Mutating an antibody Fv against a DUF5753 protein

A glutamate set in a run of hydrophobic strand residues marks this site on the target, a DUF5753 domain-containing protein from Bacteroidota. All structures and binding changes described here come from computational prediction, and none is measured.

The target sequence is: MAASDAVLEIPVTYRGEELVFPAQVLMTGYTHKIQVDIDGQFIMFEPDEERNYRAVLDQAQLEKGARIDIELLQAIARVLESVVK

The starting Fv is: VH: EVQLVQSGAEVKKPGASVKVSCKASGYTFTNFGLHWVRQAPGQGLEWIGGIIPLFDTTKYRQKFQGRVTMTADTSTSTVYMELSSLRSEDTAVYYCARNGYNEDTNRILHALGVWGQGTLVTVSS VL: DVQVTQSPSSLSASVGDRVTITCRSSQSISPGGGEPKVSWYLHKPGKAPQLLIYETSNRASGVPDRFSGSGSGTDFTLTISSLQPEDFATYYCMQHHSPTNTFGQGTKVEIK

In silico complex, binder last:
Amino acid sequence: MAASDAVLEIPVTYRGEELVFPAQVLMTGYTHKIQVDIDGQFIMFEPDEERNYRAVLDQAQLEKGARIDIELLQAIARVLESVVK
Amino acid sequence: EVQLVQSGAEVKKPGASVKVSCKASGYTFTNFGLHWVRQAPGQGLEWIGGIIPLFDTTKYRQKFQGRVTMTADTSTSTVYMELSSLRSEDTAVYYCARNGYNEDTNRILHALGVWGQGTLVTVSS
Amino acid sequence: DVQVTQSPSSLSASVGDRVTITCRSSQSISPGGGEPKVSWYLHKPGKAPQLLIYETSNRASGVPDRFSGSGSGTDFTLTISSLQPEDFATYYCMQHHSPTNTFGQGTKVEIK
């Protein structure tokens, strides 16, 4: 897999606005994670057994993430799920 | 080596349309946004809009909304920008550009890192 | 819409001079809650623009150390520490407010 195959830009519709966030696929053993750059805030998305994605936030992000709208994270997750058919 | 190669110069009359192509090579075409930027004589750079081929998603600056259409052809790795209802003030050099990429961190950047050679479009009666 | 203003619009300088160009944005917060980011470009007539600085302060590959960027909030700066003959050009900042991009009006750096 060429390095450029593991990166992409994620278009998201959020509250009537169309946004775009760069992302990177990170392979970890038998699975993967997708790191999304939300204007300099790097949020990790992980798949579950049904290939639904969820944001995974560390403690520092949770403190700052009082400002991160869950609706935005869910919109990103839905786009990631659409790439995985 | 990443390259963006644009179609040749165009001369158009007011009211016509122009379609400029940008052929990409050396990277995974579908995964990177590709943008159009123009510069009219004596003016600065102006961002027109962009397209993400993987999702067929476009976004245009408001002043161009309704006059510009961007499309991608994945089989030829080519993006097109069509600008309609041309006016003399649309005379400009039109550039395509791709988001930058940092190989060390494997990140797409919020910057225009690779540029085409430019296409002169002249609108005159 | 985001407004981006560069200062000065033009300047005259000699080889070896330190040059400072500023870029001011009308918005201080990006949609994701992070700080706005600016990129800087060099543009010469007849050539495609060249990326110098991305994400406020990072030099693009192959860009000499004399180019540096800084800033936060609404105010950003490009500095050329010792101007070289090849640096006479027009410089643009571009602010990213996903998904749109807005260029400043440009700063022409001319030989004195």

Antibody residues carry H: or L: for the heavy or light chain and are numbered sequentially along each; target residues have no prefix. The glutamate, Glu9, hydrogen bonds with the backbones of H:Asn31 and H:Gly33 in CDR-H1. CDR-H2 covers Pro11 and nearby valines, CDR-H3 stretches from Val7 to Phe42, and the light chain meets Glu18 to Val20 and Asp39. Each variant is built on, and compared with, the best design so far, called the incumbent.

The series begins with H:Phe32→Tyr, at a CDR-H1 ring that rests against Ser4 and Val7. Modelled in complex with the target, this variant is seemingly a stronger binder, and it becomes the incumbent. Tyrosine keeps the Val7 contact and hydrogen bonds to the Ser4 backbone, as H:Tyr101 now also does, while H:Leu54 reaches Val83. The hydroxyl plausibly adds a polar attachment without sacrificing aromatic packing.

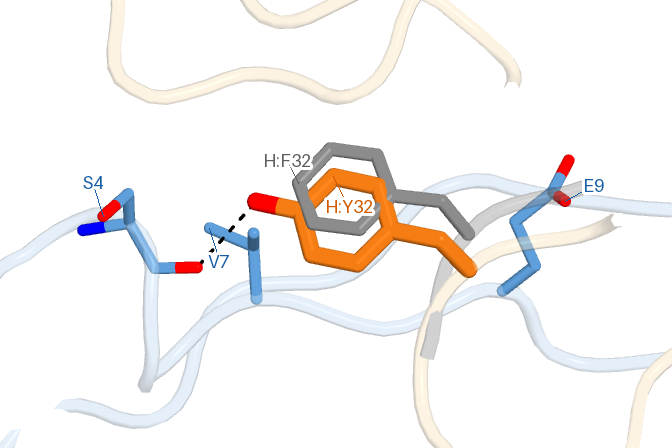
H:Phe32→Tyr beside Ser4, Val7 and Glu9, with the old side chain gray, the new one orange and target residues blue. Each close-up shows one of several predicted models, with close polar atoms joined by dashes; a bond that most other predictions lack is treated as absent in the text.

H:Tyr101→Arg replaces the CDR-H3 tyrosine that lies against Ser4 and Val7 and bonds to the Ser4 backbone. In the prediction, the change seems to hurt badly, and it is discarded. The complex cannot be placed reliably, so the new contacts are unknown. A flexible, charged chain may be a poor substitute for a ring beside valine.

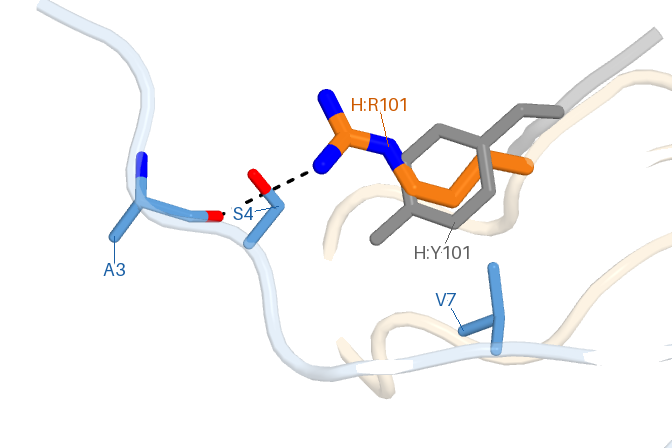
H:Tyr101→Arg with Ala3, Ser4 and Val7.

H:Asn99→Ser shortens a CDR-H3 residue that only grazes Glu9. With serine, the Fv likely ranks above the incumbent in predicted binding, and the mutation is kept. Serine hydrogen bonds to Glu9, and H:Asn106 gains contact with Ala3. The small hydroxyl presumably meets the carboxylate at a better angle or distance than the amide can.

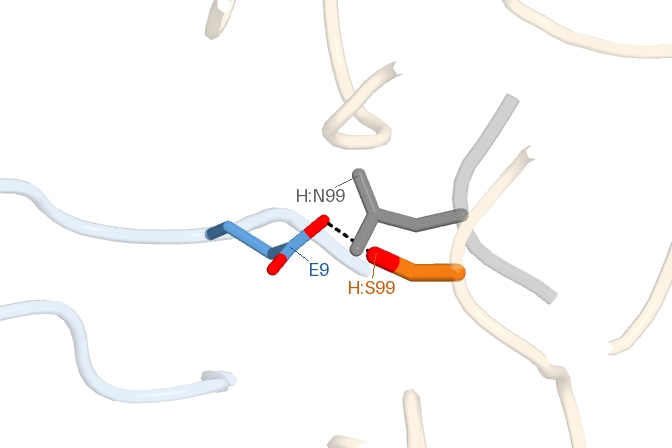
H:Asn99→Ser next to Glu9.

H:Ser99→Ala + H:Arg107→Leu alters that serine together with a CDR-H3 arginine that forms a salt bridge to Asp37 and leans on Phe42. The complex is predicted to form less readily, so the incumbent stays. Alanine makes no consistent target contact, and leucine retains only Phe42. Either lost polar interaction could be responsible, since the two disappear together.

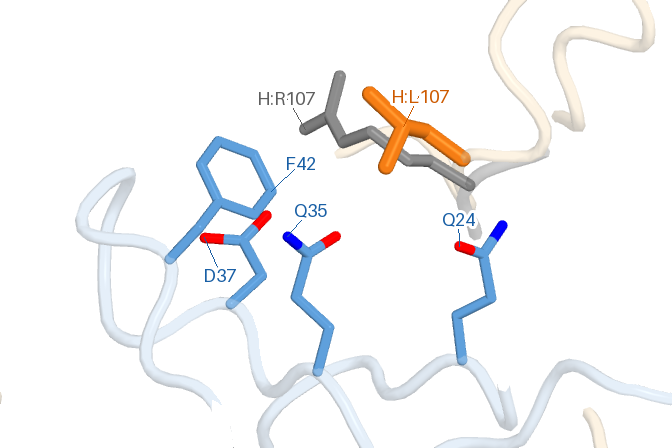
The H:Arg107→Leu mutation with Gln24, Gln35, Asp37 and Phe42.

H:Asn31→Phe + H:Gly33→Arg enlarges two CDR-H1 residues. The asparagine bonds to the backbones of Asp5, Val7 and Glu9 and touches Leu8, while the glycine backbone bonds to Glu9. For predicted binding, the pair is detrimental and is dropped. The Fv docks differently, with arginine forming a salt bridge to Glu9 and phenylalanine against Val25, Met27, His32 and Val84. These contacts apparently fail to repay the loss of the original hydrogen bond network.

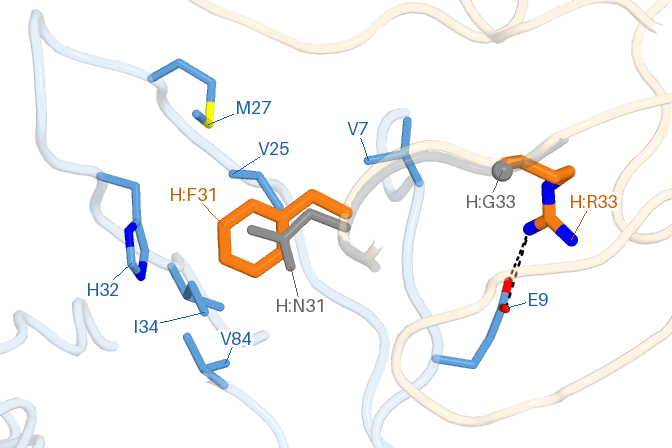
H:Asn31→Phe + H:Gly33→Arg, with the old binder laid onto the new pose, near Val7, Glu9, Val25, Met27, His32 and Val84.

H:Arg107→Glu reverses the charge of the residue that pairs with Asp37 and touches Phe42. By the calculation, it probably impairs binding, and arginine stays. The Phe42 contact survives, but the salt bridge does not. A carboxylate near Asp37 is likely repelled, particularly with L:Glu55 already close to that aspartate.

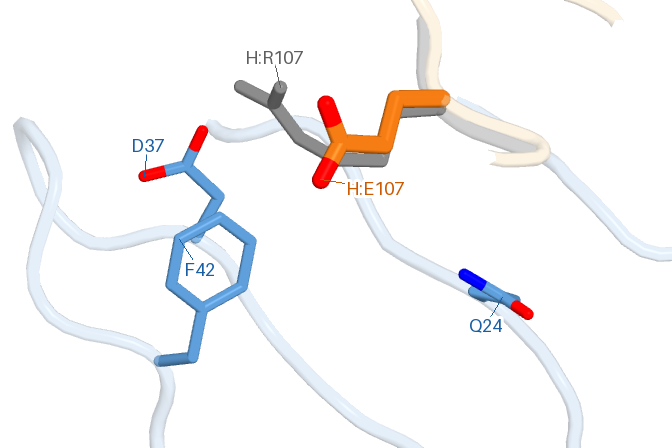
H:Arg107→Glu with Gln24, Asp37 and Phe42.

H:Phe55→Leu trims a CDR-H2 side chain that spans Ile10 and Pro11 on a strand and Val79 and Val83 on a helix. The modelled variant appears to be a weaker binder and is set aside. Leucine reaches only Pro11 and Val83, which suggests that this patch needs the breadth of a ring as well as hydrophobicity.

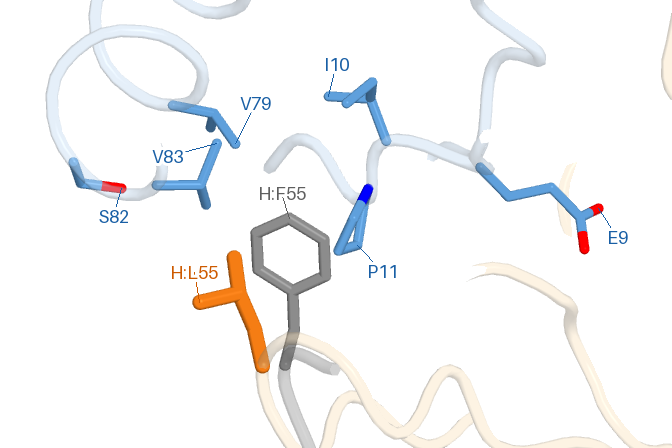
H:Phe55→Leu among Ile10, Pro11, Val79 and Val83.

L:Pro99→Ala changes a CDR-L3 proline that sits against Glu18. The change seems to help predicted binding and is carried forward. Alanine touches Glu18 and Leu19 and makes a backbone-to-backbone hydrogen bond with Glu18, plausibly because it has the amide hydrogen that proline lacks. H:Lys59 also gains a salt bridge to Glu18, and L:Ser98 a hydrogen bond to Glu17, although H:Tyr32 and H:Tyr101 lose their bonds to Ser4.

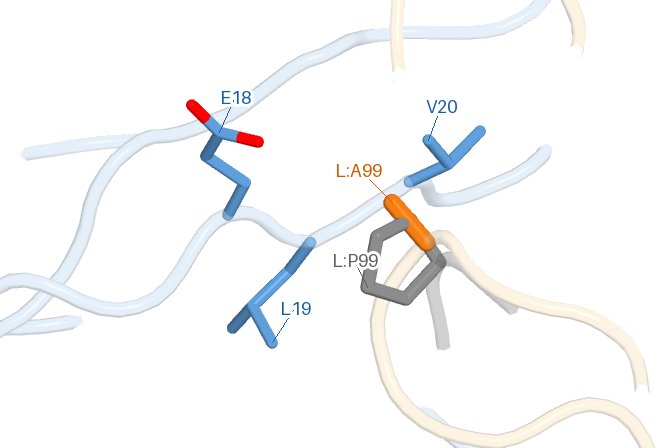
L:Pro99→Ala alongside Glu18, Leu19 and Val20.

L:Ser98→Gly removes the neighboring side chain, which touches and bonds to Glu17. With glycine, the Fv likely ranks alongside the incumbent in computed binding, so serine remains. The glycine backbone bonds to that of Val20, perhaps offsetting the lost Glu17 interaction.

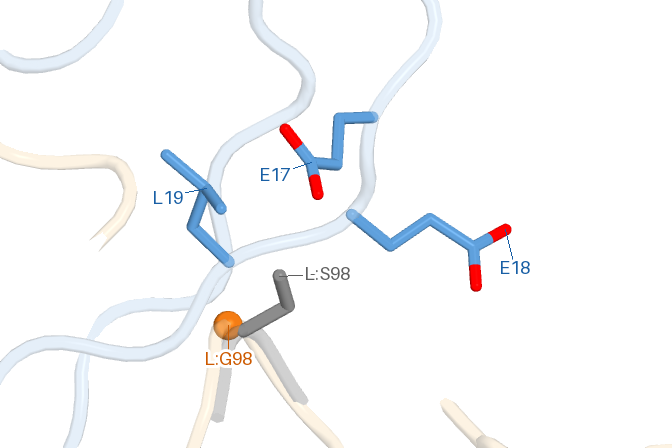
L:Ser98→Gly with Glu17, Glu18 and Leu19.

H:His110→Val replaces a CDR-H3 histidine lying on Pro22. The complex is expected to form about as readily, and the incumbent is unchanged. Valine also meets Pro22, as H:Ile108 now does, so simple packing appears sufficient here without the imidazole.

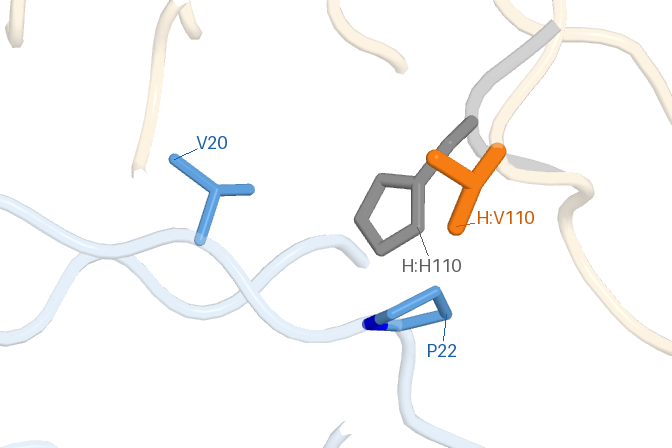
H:His110→Val near Val20 and Pro22.

H:Phe55→Pro returns to the CDR-H2 ring, which in this incumbent covers Pro11, Val79 and Val83. The prediction is that it probably impairs binding severely, and phenylalanine is retained. No dependable binding geometry emerges. Proline offers much less hydrophobic surface and restricts the backbone, so it may both uncover the patch and distort the loop.

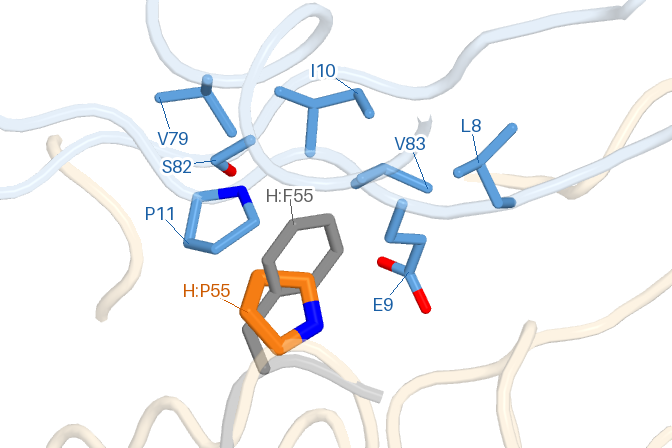
H:Phe55→Pro, laid onto the earlier design's pose, with Leu8, Ile10, Pro11, Val79 and Val83.

L:Ser98→Gln lengthens the light chain's hydrogen bond partner for Glu17. Modelled with the target, the variant is seemingly no different as a binder and is not adopted. Glutamine keeps the Glu17 bond and adds contact with Leu19. Elsewhere H:Tyr32 regains its Ser4 bond while L:Ala99 loses its Glu18 bond, so gains and losses may cancel.

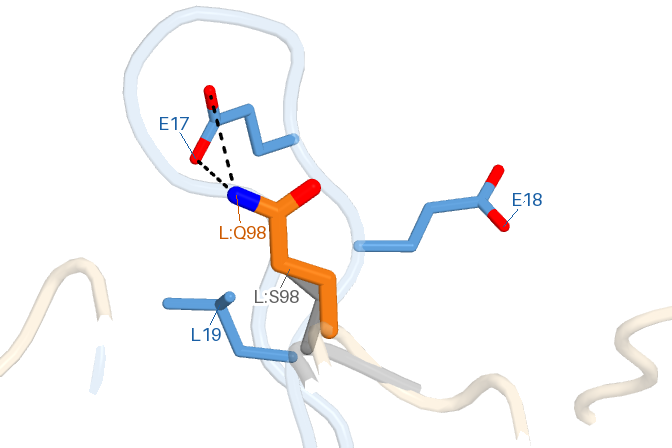
L:Ser98→Gln with Glu17, Glu18 and Leu19.

L:Ser30→Arg puts a positive charge where a CDR-L1 serine touches Asp39. The change seems to do nothing for predicted binding, and serine stays. Arginine keeps the contact and adds a salt bridge to Asp39. On a target loop, such a pair may only just repay the cost of shedding water and immobilizing a long side chain.

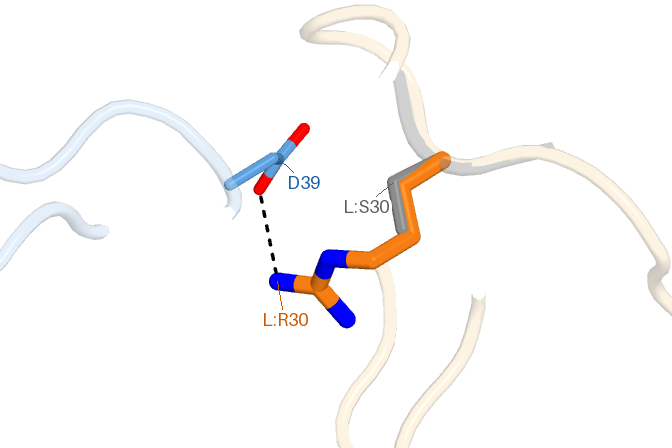
L:Ser30→Arg beside Asp39.

L:Ser98→Asn offers Glu17 a short amide in place of the serine hydroxyl. The Fv likely ranks level with the incumbent in predicted binding, and the mutation is left out. Asparagine bonds to Glu17 and touches Leu19. With glycine and glutamine behaving similarly, this side chain appears to matter little.

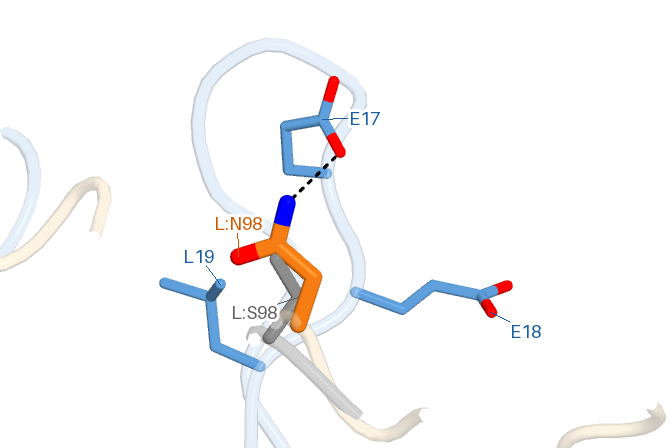
L:Ser98→Asn with Glu17, Glu18 and Leu19.

H:Thr57→Phe + H:Arg107→Phe introduces two rings. The CDR-H2 threonine touches Pro11, and the arginine, in this incumbent, contacts only Phe42. The complex is predicted to form more readily, and both mutations are kept. H:Phe57 covers Pro11, Glu18 and Val20, while H:Phe107 lies across Pro22, Ala23, Gln24, Gln35, Asp37 and Phe42. Broader packing over the strands probably outweighs the contacts H:Asn106 loses with Ala3 and Gln24, though neither ring can be credited alone.

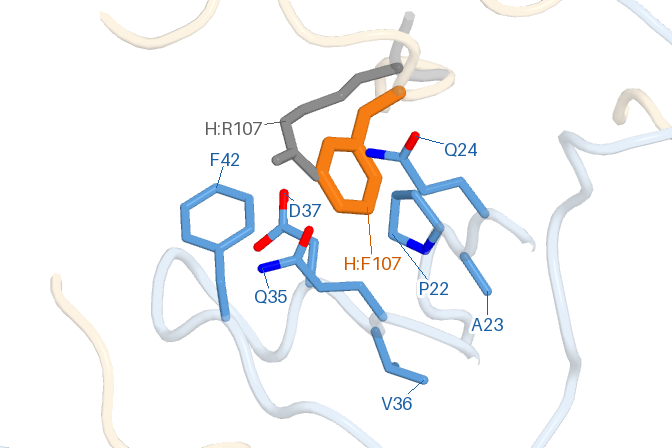
The H:Arg107→Phe mutation among Pro22, Ala23, Gln24, Gln35, Asp37 and Phe42.

H:Phe55→Arg + H:Ile108→Met changes the ring now contacting Leu8, Ile10, Pro11, Val79 and Val83, and a CDR-H3 isoleucine lying along Val7, Leu8 and Glu9. For computed binding, the pair is strongly detrimental and is rejected. Methionine preserves the isoleucine's contacts, whereas arginine keeps only Pro11 and Val83. A charge on the hydrophobic patch is the likelier cause, given the other H:Phe55 variants, but methionine is not tested separately.

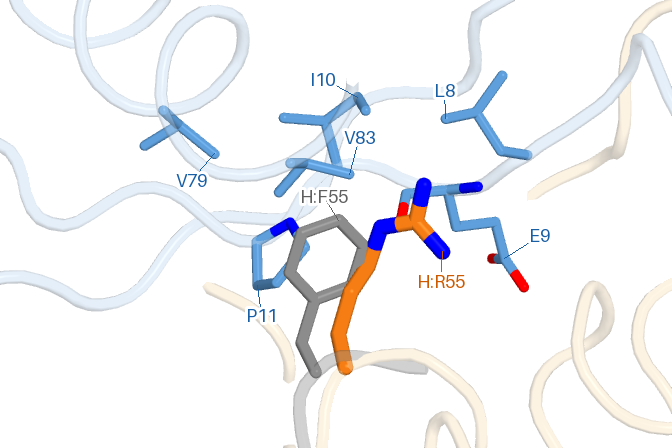
The H:Phe55→Arg mutation with Leu8, Ile10, Pro11, Val79 and Val83.

The best design overall carries H:Phe32→Tyr + H:Thr57→Phe + H:Asn99→Ser + H:Arg107→Phe + L:Pro99→Ala. It ranks far above the starting Fv in predicted binding, and its interface is modelled with confidence.

Its sequence is: VH: EVQLVQSGAEVKKPGASVKVSCKASGYTFTNYGLHWVRQAPGQGLEWIGGIIPLFDFTKYRQKFQGRVTMTADTSTSTVYMELSSLRSEDTAVYYCARSGYNEDTNFILHALGVWGQGTLVTVSS VL: DVQVTQSPSSLSASVGDRVTITCRSSQSISPGGGEPKVSWYLHKPGKAPQLLIYETSNRASGVPDRFSGSGSGTDFTLTISSLQPEDFATYYCMQHHSATNTFGQGTKVEIK

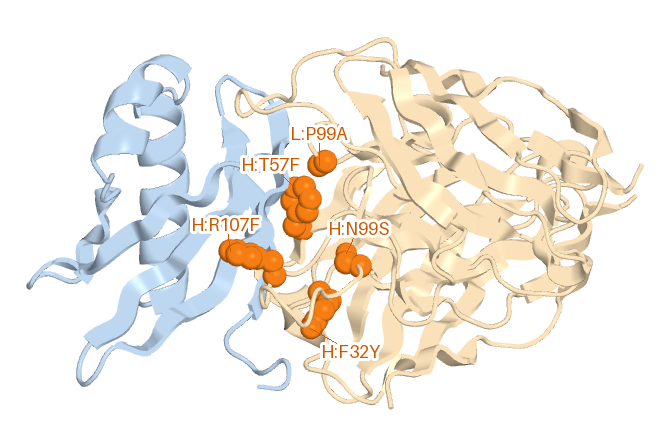
The final complex, with the target pale blue, the binder pale orange and side chains that differ from the start as orange spheres.

The predictions favor a binder that holds the target's strands with short hydrogen bonds and surrounds them with aromatic packing. Around Glu9, this means asparagine at H:31, glycine at H:33 and a small hydroxyl at H:99, with tyrosines at H:32 and H:101 against Val7. The Pro11, Val79 and Val83 patch prefers phenylalanine at H:55 to every replacement tried, and phenylalanines at H:57 and H:107 are favored as a pair. At L:99, alanine suits the site, probably by leaving the backbone free to bond with Glu18.

The predictions tolerate the substitutions tried at L:30, L:98 and H:110 without rewarding them. They disfavor removing the ring at H:55, placing arginine at H:101 or an acid at H:107, and enlarging H:31 and H:33 together. Although the site is rich in acidic residues, no variant that adds an arginine improves predicted binding, and close fit appears to count for more than added positive charge.